A helix-borne phenylalanine, offering a broad aromatic face to an incoming loop, was the most distinctive residue of this site. It belonged to a post-transcriptional regulator from Lysinibacillus sphaericus, and the binder was a 125-residue nanobody. All structures and binding effects described here were predicted by a model, and none should be taken as an experimental result.

Target sequence: MQYEQLFEKIRPAIDSKIAEFKYFRYDAITAEELWRYCVEKKWRKKKVEQLRLYEVIATIFSVITI

Starting nanobody: QVQLVESGGGVVQPGRSLRLSCAASGSISSIVIMGWYRQAPGKQRELVASIIILDGRTNYADSVKGRFTISRDNSKNTMYLQMNSLKPEDTAVYYCYALIVETIDSSDEEVYNYWGQGTQVTVSS

Predicted structure:
Amino acid sequence: MQYEQLFEKIRPAIDSKIAEFKYFRYDAITAEELWRYCVEKKWRKKKVEQLRLYEVIATIFSVITI
Amino acid sequence: QVQLVESGGGVVQPGRSLRLSCAASGSISSIVIMGWYRQAPGKQRELVASIIILDGRTNYADSVKGRFTISRDNSKNTMYLQMNSLKPEDTAVYYCYALIVETIDSSDEEVYNYWGQGTQVTVSS
Repeated sequence: MQYEQLFEKIRPAIDSKIAEFKYFRYDAITAEELWRYCVEKKWRKKKVEQLRLYEVIATIFSVITI
Repeated sequence: QVQLVESGGGVVQPGRSLRLSCAASGSISSIVIMGWYRQAPGKQRELVASIIILDGRTNYADSVKGRFTISRDNSKNTMYLQMNSLKPEDTAVYYCYALIVETIDSSDEEVYNYWGQGTQVTVSS
């Protein structure tokens, strides 16, 4: 998994977003699926380690569908 | 640094209520998420509820939805978890949690995770 250290540091943000998806009765997704989507689709043209961490967290909370 | 102190745990009968408190101190202006996790013996720690500080959005685990409510009192820097209709399966140590983003070395940022020491909630006849 790419950027695994960052993924683990912000796991609570990912957990919160997964809970949001379940609340709105979307298909269940895993933390790894949400993370992969962000890395591959949201940040594909960027060096993730150069992003502001606030931007990383904000992107996670902006995801509507995978 | 952030310090988190939980209180309000105890032993209660099924169907009763408890209110947990988490007082935050230190570098609290950098908190991005606050929330509650719980861990029962032999199980993995799980998210119970969270608040996104910037926009006030709240999230809940399916197992507590409709029964638990997370809230904040900004004037006291205190977060609460109102737990209603408690069930034996809610028995766990409850941990207050904060995720912090701080600026270091001018434009560099770092994530810090802080947990309280935990407060025991036991729901038993």

Residues are numbered sequentially along each chain, not by an antibody scheme. At the start, the target's phenylalanine, Phe61, lay against binder Ile33 in CDR1 and Ile52 in CDR2. CDR3 covered target Lys9, Ile10, Pro12, Arg52 and Leu53, while the framework reached target Asp15 and Tyr23. Each step changed the best design so far, called the reference, and was compared with it.

## Step 1: CDR2 position 54

With Leu54Gln, the binder's predicted engagement with the target was enhanced. Leu54 had rested on target Tyr54, whereas the polar glutamine found no lasting partner. Elsewhere, binder Asn59 gained a hydrogen bond to target Ser16 and packed against Glu20, so the benefit may have been indirect. This design became the reference.

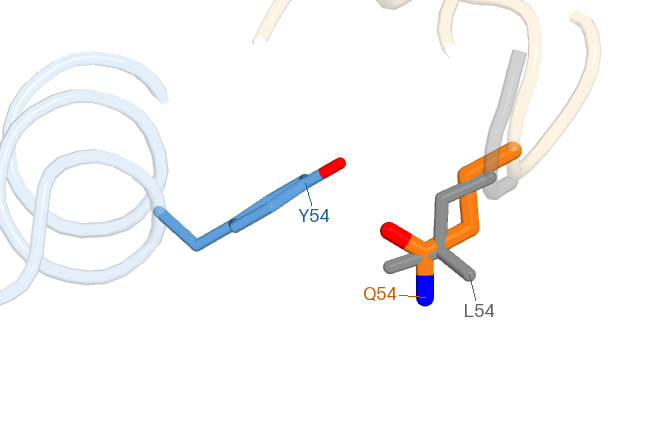
Leu54Gln beside target Tyr54, with the old side chain in gray, the new one in orange and the target in blue. Throughout, dashed lines are the polar contacts of just the one model drawn; the text follows the consensus of the predictions, so the two can differ.

## Step 2: CDR3 position 113

Per the model, Asn113Glu probably lowered affinity sharply. Asn113 had hydrogen-bonded to the backbone of target Lys9, and the variant could not be placed reliably. Glutamate is longer and lacks the amide's hydrogen-bond donor, which may have mattered in this binding arrangement. The change was dropped.

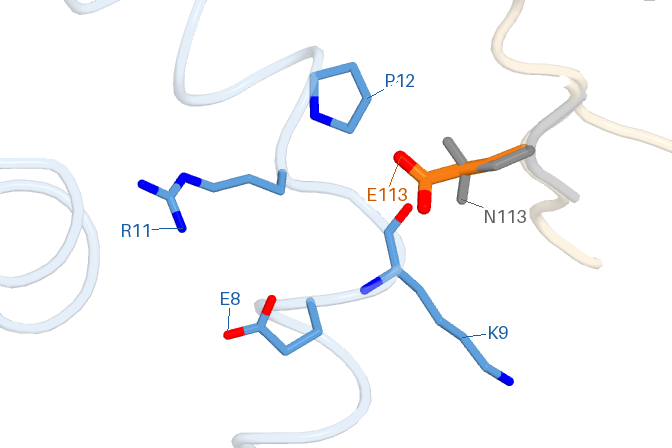
Asn113Glu laid onto the reference pose, near target Glu8, Lys9, Arg11 and Pro12.

## Step 3: CDR3 position 113 again

There was reason to expect that Asn113Pro made binding much weaker. Again no dependable pose emerged. Proline cannot donate a hydrogen bond to the target's Lys9 backbone, and its ring may also have constrained the loop. Asn113 stayed.

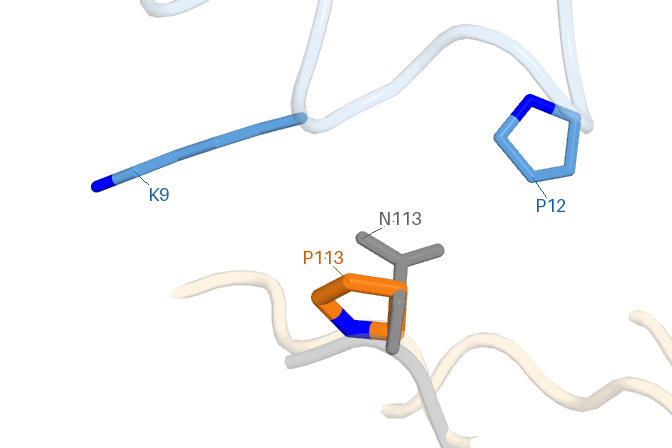
Asn113Pro laid onto the reference pose, near target Lys9 and Pro12.

## Step 4: CDR3 position 111

Computed scoring placed Val111Arg far below the reference. Val111 had nestled among target Lys9, Ile10 and Leu53, while the variant's position was uncertain. A long, positive side chain plausibly suited neither the hydrophobic residues nor the neighboring lysine, and valine was kept.

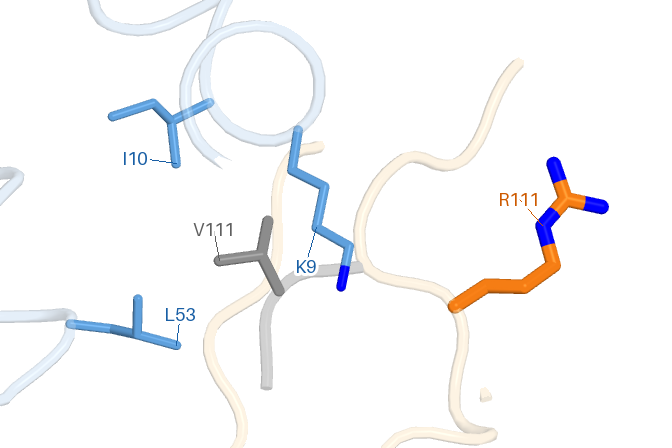
Val111Arg laid onto the reference pose, among target Lys9, Ile10 and Leu53.

## Step 5: CDR3 position 99

When the binder took on Leu99Gly, its modelled engagement was severely impaired. Leu99 had covered target Ile10 and Pro12, and without it no convincing complex formed. Glycine presumably left that nonpolar patch bare and loosened the base of the loop. The change was rejected.

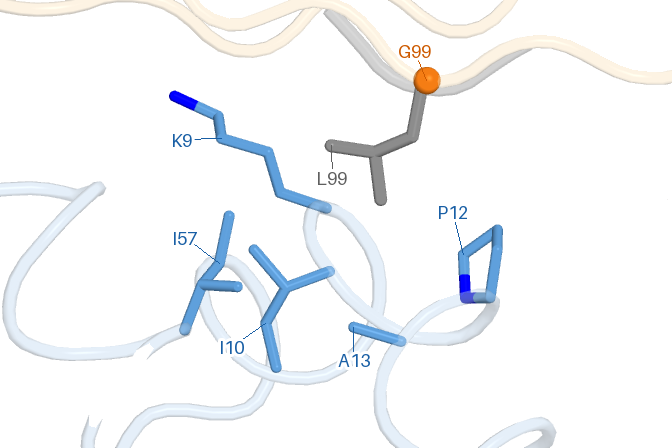
Leu99Gly with target Lys9, Ile10, Pro12, Ala13 and Ile57.

## Step 6: Positions 57 and 99

The model suggested that Arg57Lys + Leu99Gln lowered affinity. Binder Arg57 had made a salt bridge to target Glu20 and a hydrogen bond to the Phe61 backbone, despite the like charge of nearby Lys17. The variant had no trustworthy pose. Lysine offers fewer hydrogen-bond donors, and glutamine would put a polar group where Leu99 had met target Ile10 and Pro12, so either could have been responsible. Neither was kept.

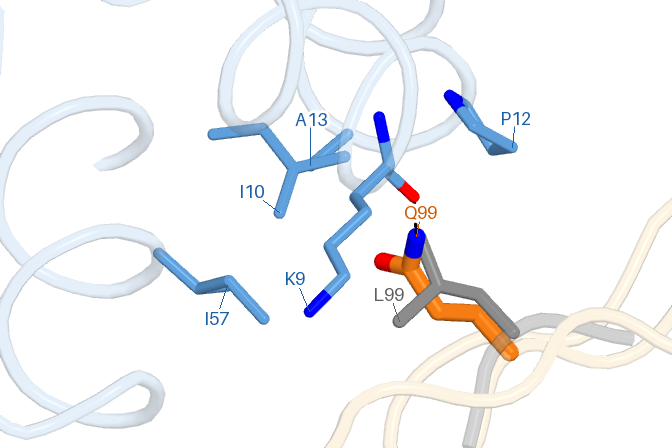
Leu99Gln with target Lys9, Ile10, Pro12, Ala13 and Ile57.

## Step 7: CDR1 position 33

Ile33Tyr was expected to make binding much stronger. In the reference, Ile33 had touched only target Phe61. Tyrosine kept that contact, extended across Ser16 and Glu20, and hydrogen-bonded to Glu20. Its ring and hydroxyl appeared well matched to a spot where an aromatic face adjoins a carboxylate.

The binder also shifted on the target. Binder Tyr37 and Leu47 left target Asp15, and binder Ser50 lost its bond to target Ser16. Instead, framework Gln44 hydrogen-bonded to target Lys22, while the Arg45 backbone and Glu46 engaged target Tyr23. This became the reference.

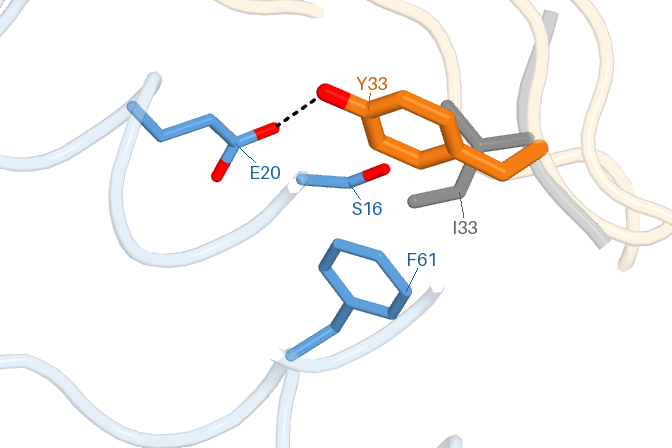
Ile33Tyr with target Ser16, Glu20 and Phe61, the old binder laid onto the new pose.

## Step 8: Positions 33 and 110

Tyr33Leu + Glu110Val fell far below the reference in the computed ranking. Leucine packed on target Pro12, Ala13, Ser16 and Phe61 but could not hydrogen-bond to Glu20. Binder Glu110 had only grazed target Lys9 and Leu53, and valine grazed just Leu53. The pose shifted, restoring the earlier framework contacts with target Asp15 and losing those with Lys22 and Tyr23. That reversal pointed toward position 33, although the pairing prevented a firm attribution. Both changes were dropped.

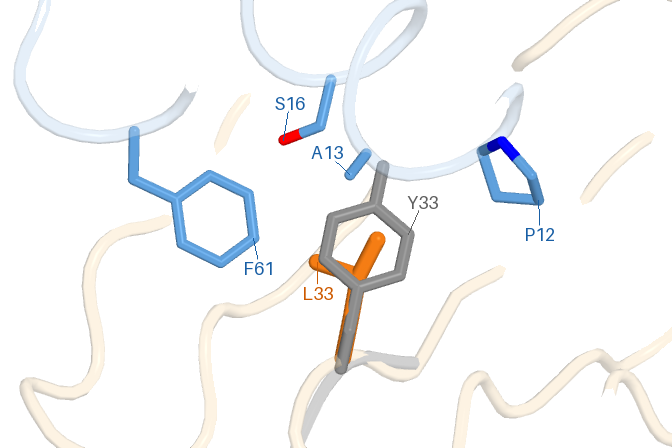
Tyr33Leu with target Pro12, Ala13, Ser16 and Phe61, the old binder laid onto the new pose.

## Step 9: CDR3 position 107

With Ser107Gly, predicted engagement was greatly impaired, and the binder had no well-defined placement. Ser107 had made no persistent contact with the target, so contacts did not explain the loss. Extra loop flexibility was one possible cause. Serine stayed.

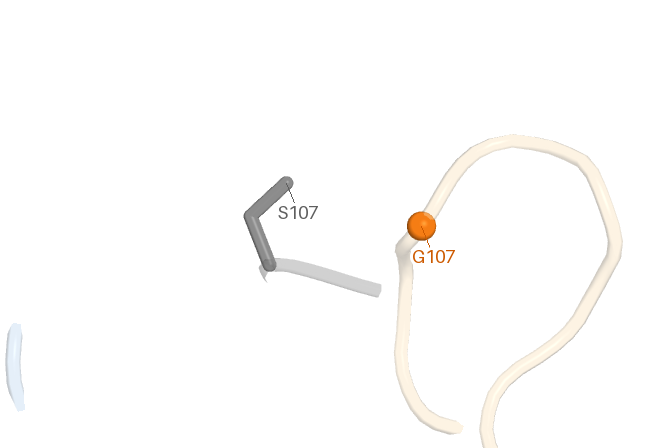
Ser107Gly laid onto the reference pose, with no target residue close enough to be drawn.

## Step 10: Positions 52 and 113

Per the model, Ile52Tyr + Asn113Glu probably boosted affinity. Binder Tyr52 kept isoleucine's contact with target Phe61, and its larger ring also reached Ala58. Glu113 lay against target Pro12, as Asn113 had, and binder Glu110 gained a salt bridge to target Lys9.

Asn113Glu had fared very badly in step 2, but by now the asparagine no longer bonded to the target's Lys9 backbone, so there may have been less to lose. Neither change could be credited alone, and both entered the reference.

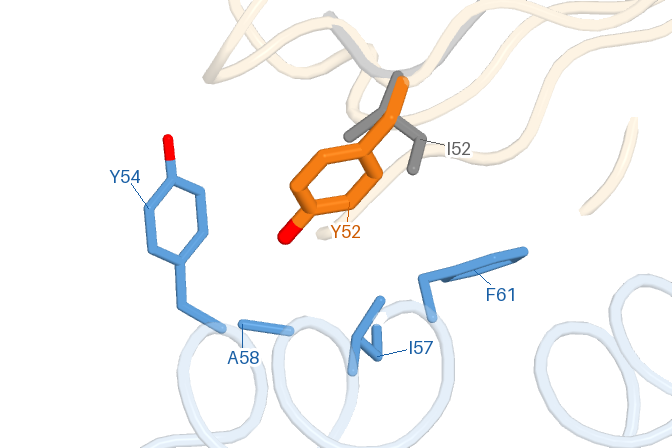
Ile52Tyr with target Tyr54, Ile57, Ala58 and Phe61.

## Step 11: CDR3 position 110

Glu110Thr was expected to leave binding neither stronger nor weaker. Threonine gave up the salt bridge to target Lys9 and only brushed Lys9 and Leu53. Binder Glu109 also lost its backbone hydrogen bond to Lys9, but binder Val111 gained one to that residue's backbone and packed on target Ile57. These exchanges may have balanced out. The reference kept Glu110.

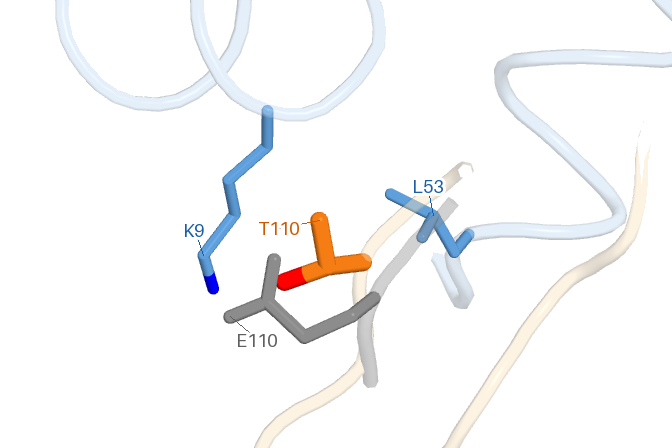
Glu110Thr beside target Lys9 and Leu53.

## Step 12: CDR1 position 33

Computed scoring put Tyr33Ala far below the reference. Alanine still touched target Phe61 but lost the packing on Ser16 and Glu20 and the hydrogen bond to Glu20. Binder Val32 also parted from target Tyr54, and binder Ser50 from target Phe24. This single change confirmed the tyrosine's importance in the model, suggesting that it supported neighboring contacts as well as its own. Tyr33 was retained.

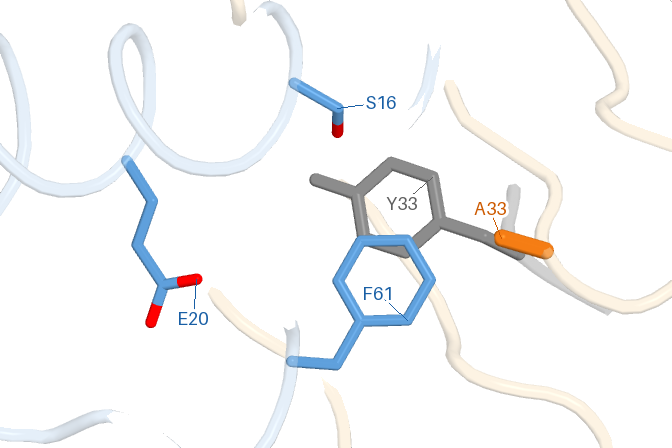
Tyr33Ala with target Ser16, Glu20 and Phe61.

## Step 13: Positions 50 and 109

When the binder took on Ser50Leu + Glu109Tyr, its predicted engagement was badly impaired. Ser50 in CDR2 had hydrogen-bonded to target Glu20 and touched Phe24. Glu109 in CDR3 had packed on target Arg52 and Leu53, with a salt bridge to Arg52 and hydrogen bonds to Lys9 and the Leu53 backbone. The variant yielded no reliable pose. Leucine removed a hydroxyl, tyrosine removed a charge, and both added bulk, so the loss could have come from either site. Both were discarded.

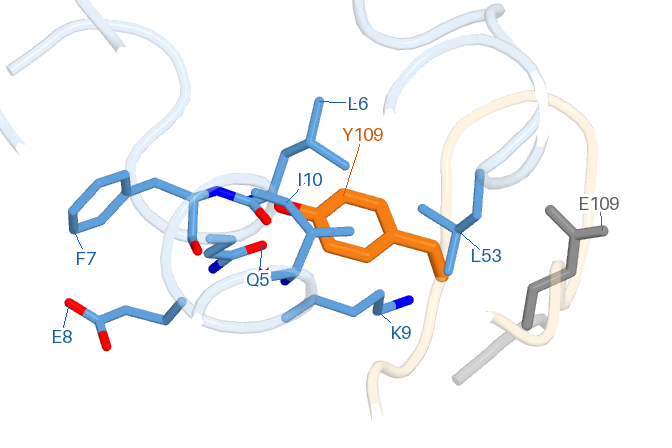
Glu109Tyr laid onto the reference pose, near target residues Gln5 through Ile10 and Leu53.

## Step 14: Positions 57 and 101

According to the model, Arg57Gln + Val101Leu probably left affinity about the same. Binder Arg57 by now only skimmed target Phe61 and Ser62, and glutamine held no steady contact. In CDR3, the longer Leu101 added target Tyr54 to valine's contact with Leu53. Binder Asp62 gained a hydrogen bond to target Tyr26, Val111 traded target Pro12 for Ile57, and Val32 lost target Tyr54. Contacts seemed redistributed more than improved, and the reference stood.

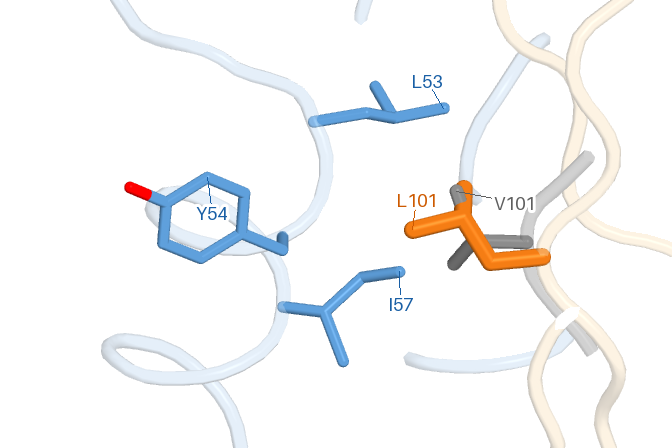
Val101Leu with target Leu53, Tyr54 and Ile57.

## Step 15: CDR2 positions 54 and 58

There was reason to expect that Gln54Arg + Thr58Ile made binding much weaker. Binder Gln54 had lightly touched target Tyr54 and Ala58, and arginine packed on Tyr54. Neither threonine nor isoleucine at binder position 58 held a contact, while framework Leu47 lost target Tyr23. These modest differences did not account for so large a drop. Neither change was adopted.

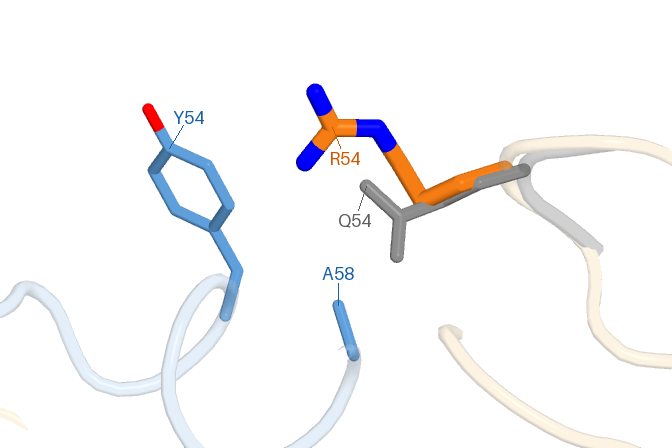
Gln54Arg beside target Tyr54 and Ala58.

## Step 16: CDR3 positions 110 and 113

The computed ranking placed Glu110Ile + Glu113Val below the reference. Isoleucine lost the packing and salt bridge with target Lys9 and merely brushed Leu53. Valine kept the contact with target Pro12, and binder Tyr97 gained packing on target Ser16. Since losing the salt bridge had been tolerated in step 11, it was unlikely to be the whole explanation. Replacing two charged residues with hydrophobic ones may have been the difficulty. Both were dropped.

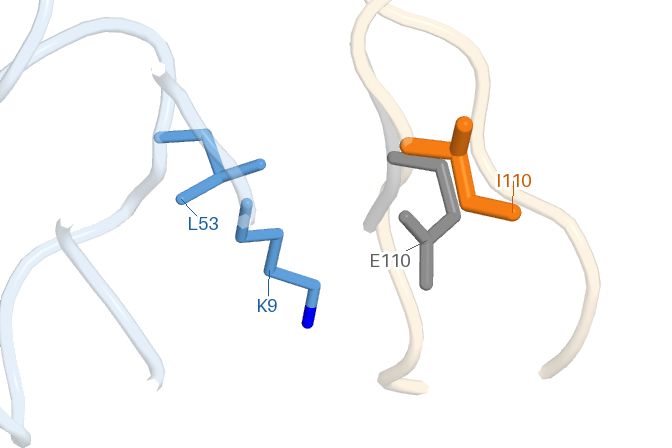
Glu110Ile beside target Lys9 and Leu53.

## The final design and what the target favored

The best design was the one from step 10, carrying Ile33Tyr + Ile52Tyr + Leu54Gln + Asn113Glu. It ranked far above the start in the predictions, with a confidently modelled interface.

Final nanobody: QVQLVESGGGVVQPGRSLRLSCAASGSISSIVYMGWYRQAPGKQRELVASIYIQDGRTNYADSVKGRFTISRDNSKNTMYLQMNSLKPEDTAVYYCYALIVETIDSSDEEVYEYWGQGTQVTVSS

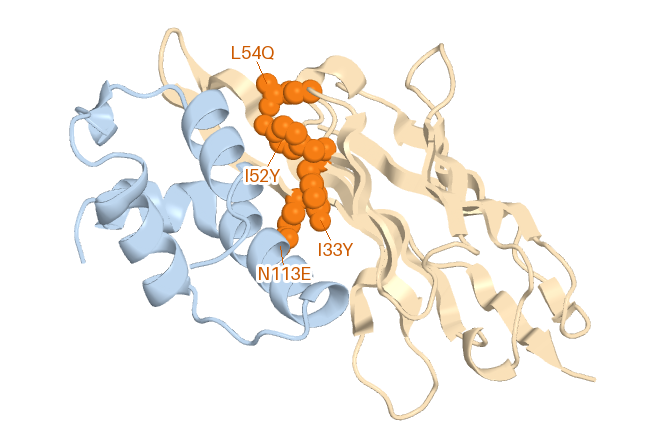
The whole final complex, with the target in pale blue, the binder in pale orange and the side chains that differ from the start as orange spheres.

Above all, the predictions favored tyrosine at binder position 33, its ring against target Phe61 and its hydroxyl available to Glu20. Tyr52 added a second ring against Phe61, though it was never tested alone. Nearby, the small, polar Ser50 also bonded to target Glu20, and framework residues 44 to 47 covered target Ala19, Glu20, Lys22, Tyr23 and Phe24. Position 54 did better with glutamine than leucine, even though that meant less direct contact.

In CDR3, the predictions favored nonpolar Leu99 and Val111 over the patch around target Ile10 and Pro12. Acidic residues bordered them, with Glu109 paired to target Arg52, and Asp108 and Glu110 to target Lys9, although threonine served about as well at 110. The preference at 113 appeared to depend on the pose and the accompanying changes.

The predictions argued against shrinking Tyr33, putting glycine at 99 or 107, and placing arginine at 111 or proline at 113. On the less direct evidence of paired changes, they also disfavored adding bulk at 50 and 109, combining Arg54 with Ile58, and making both 110 and 113 hydrophobic.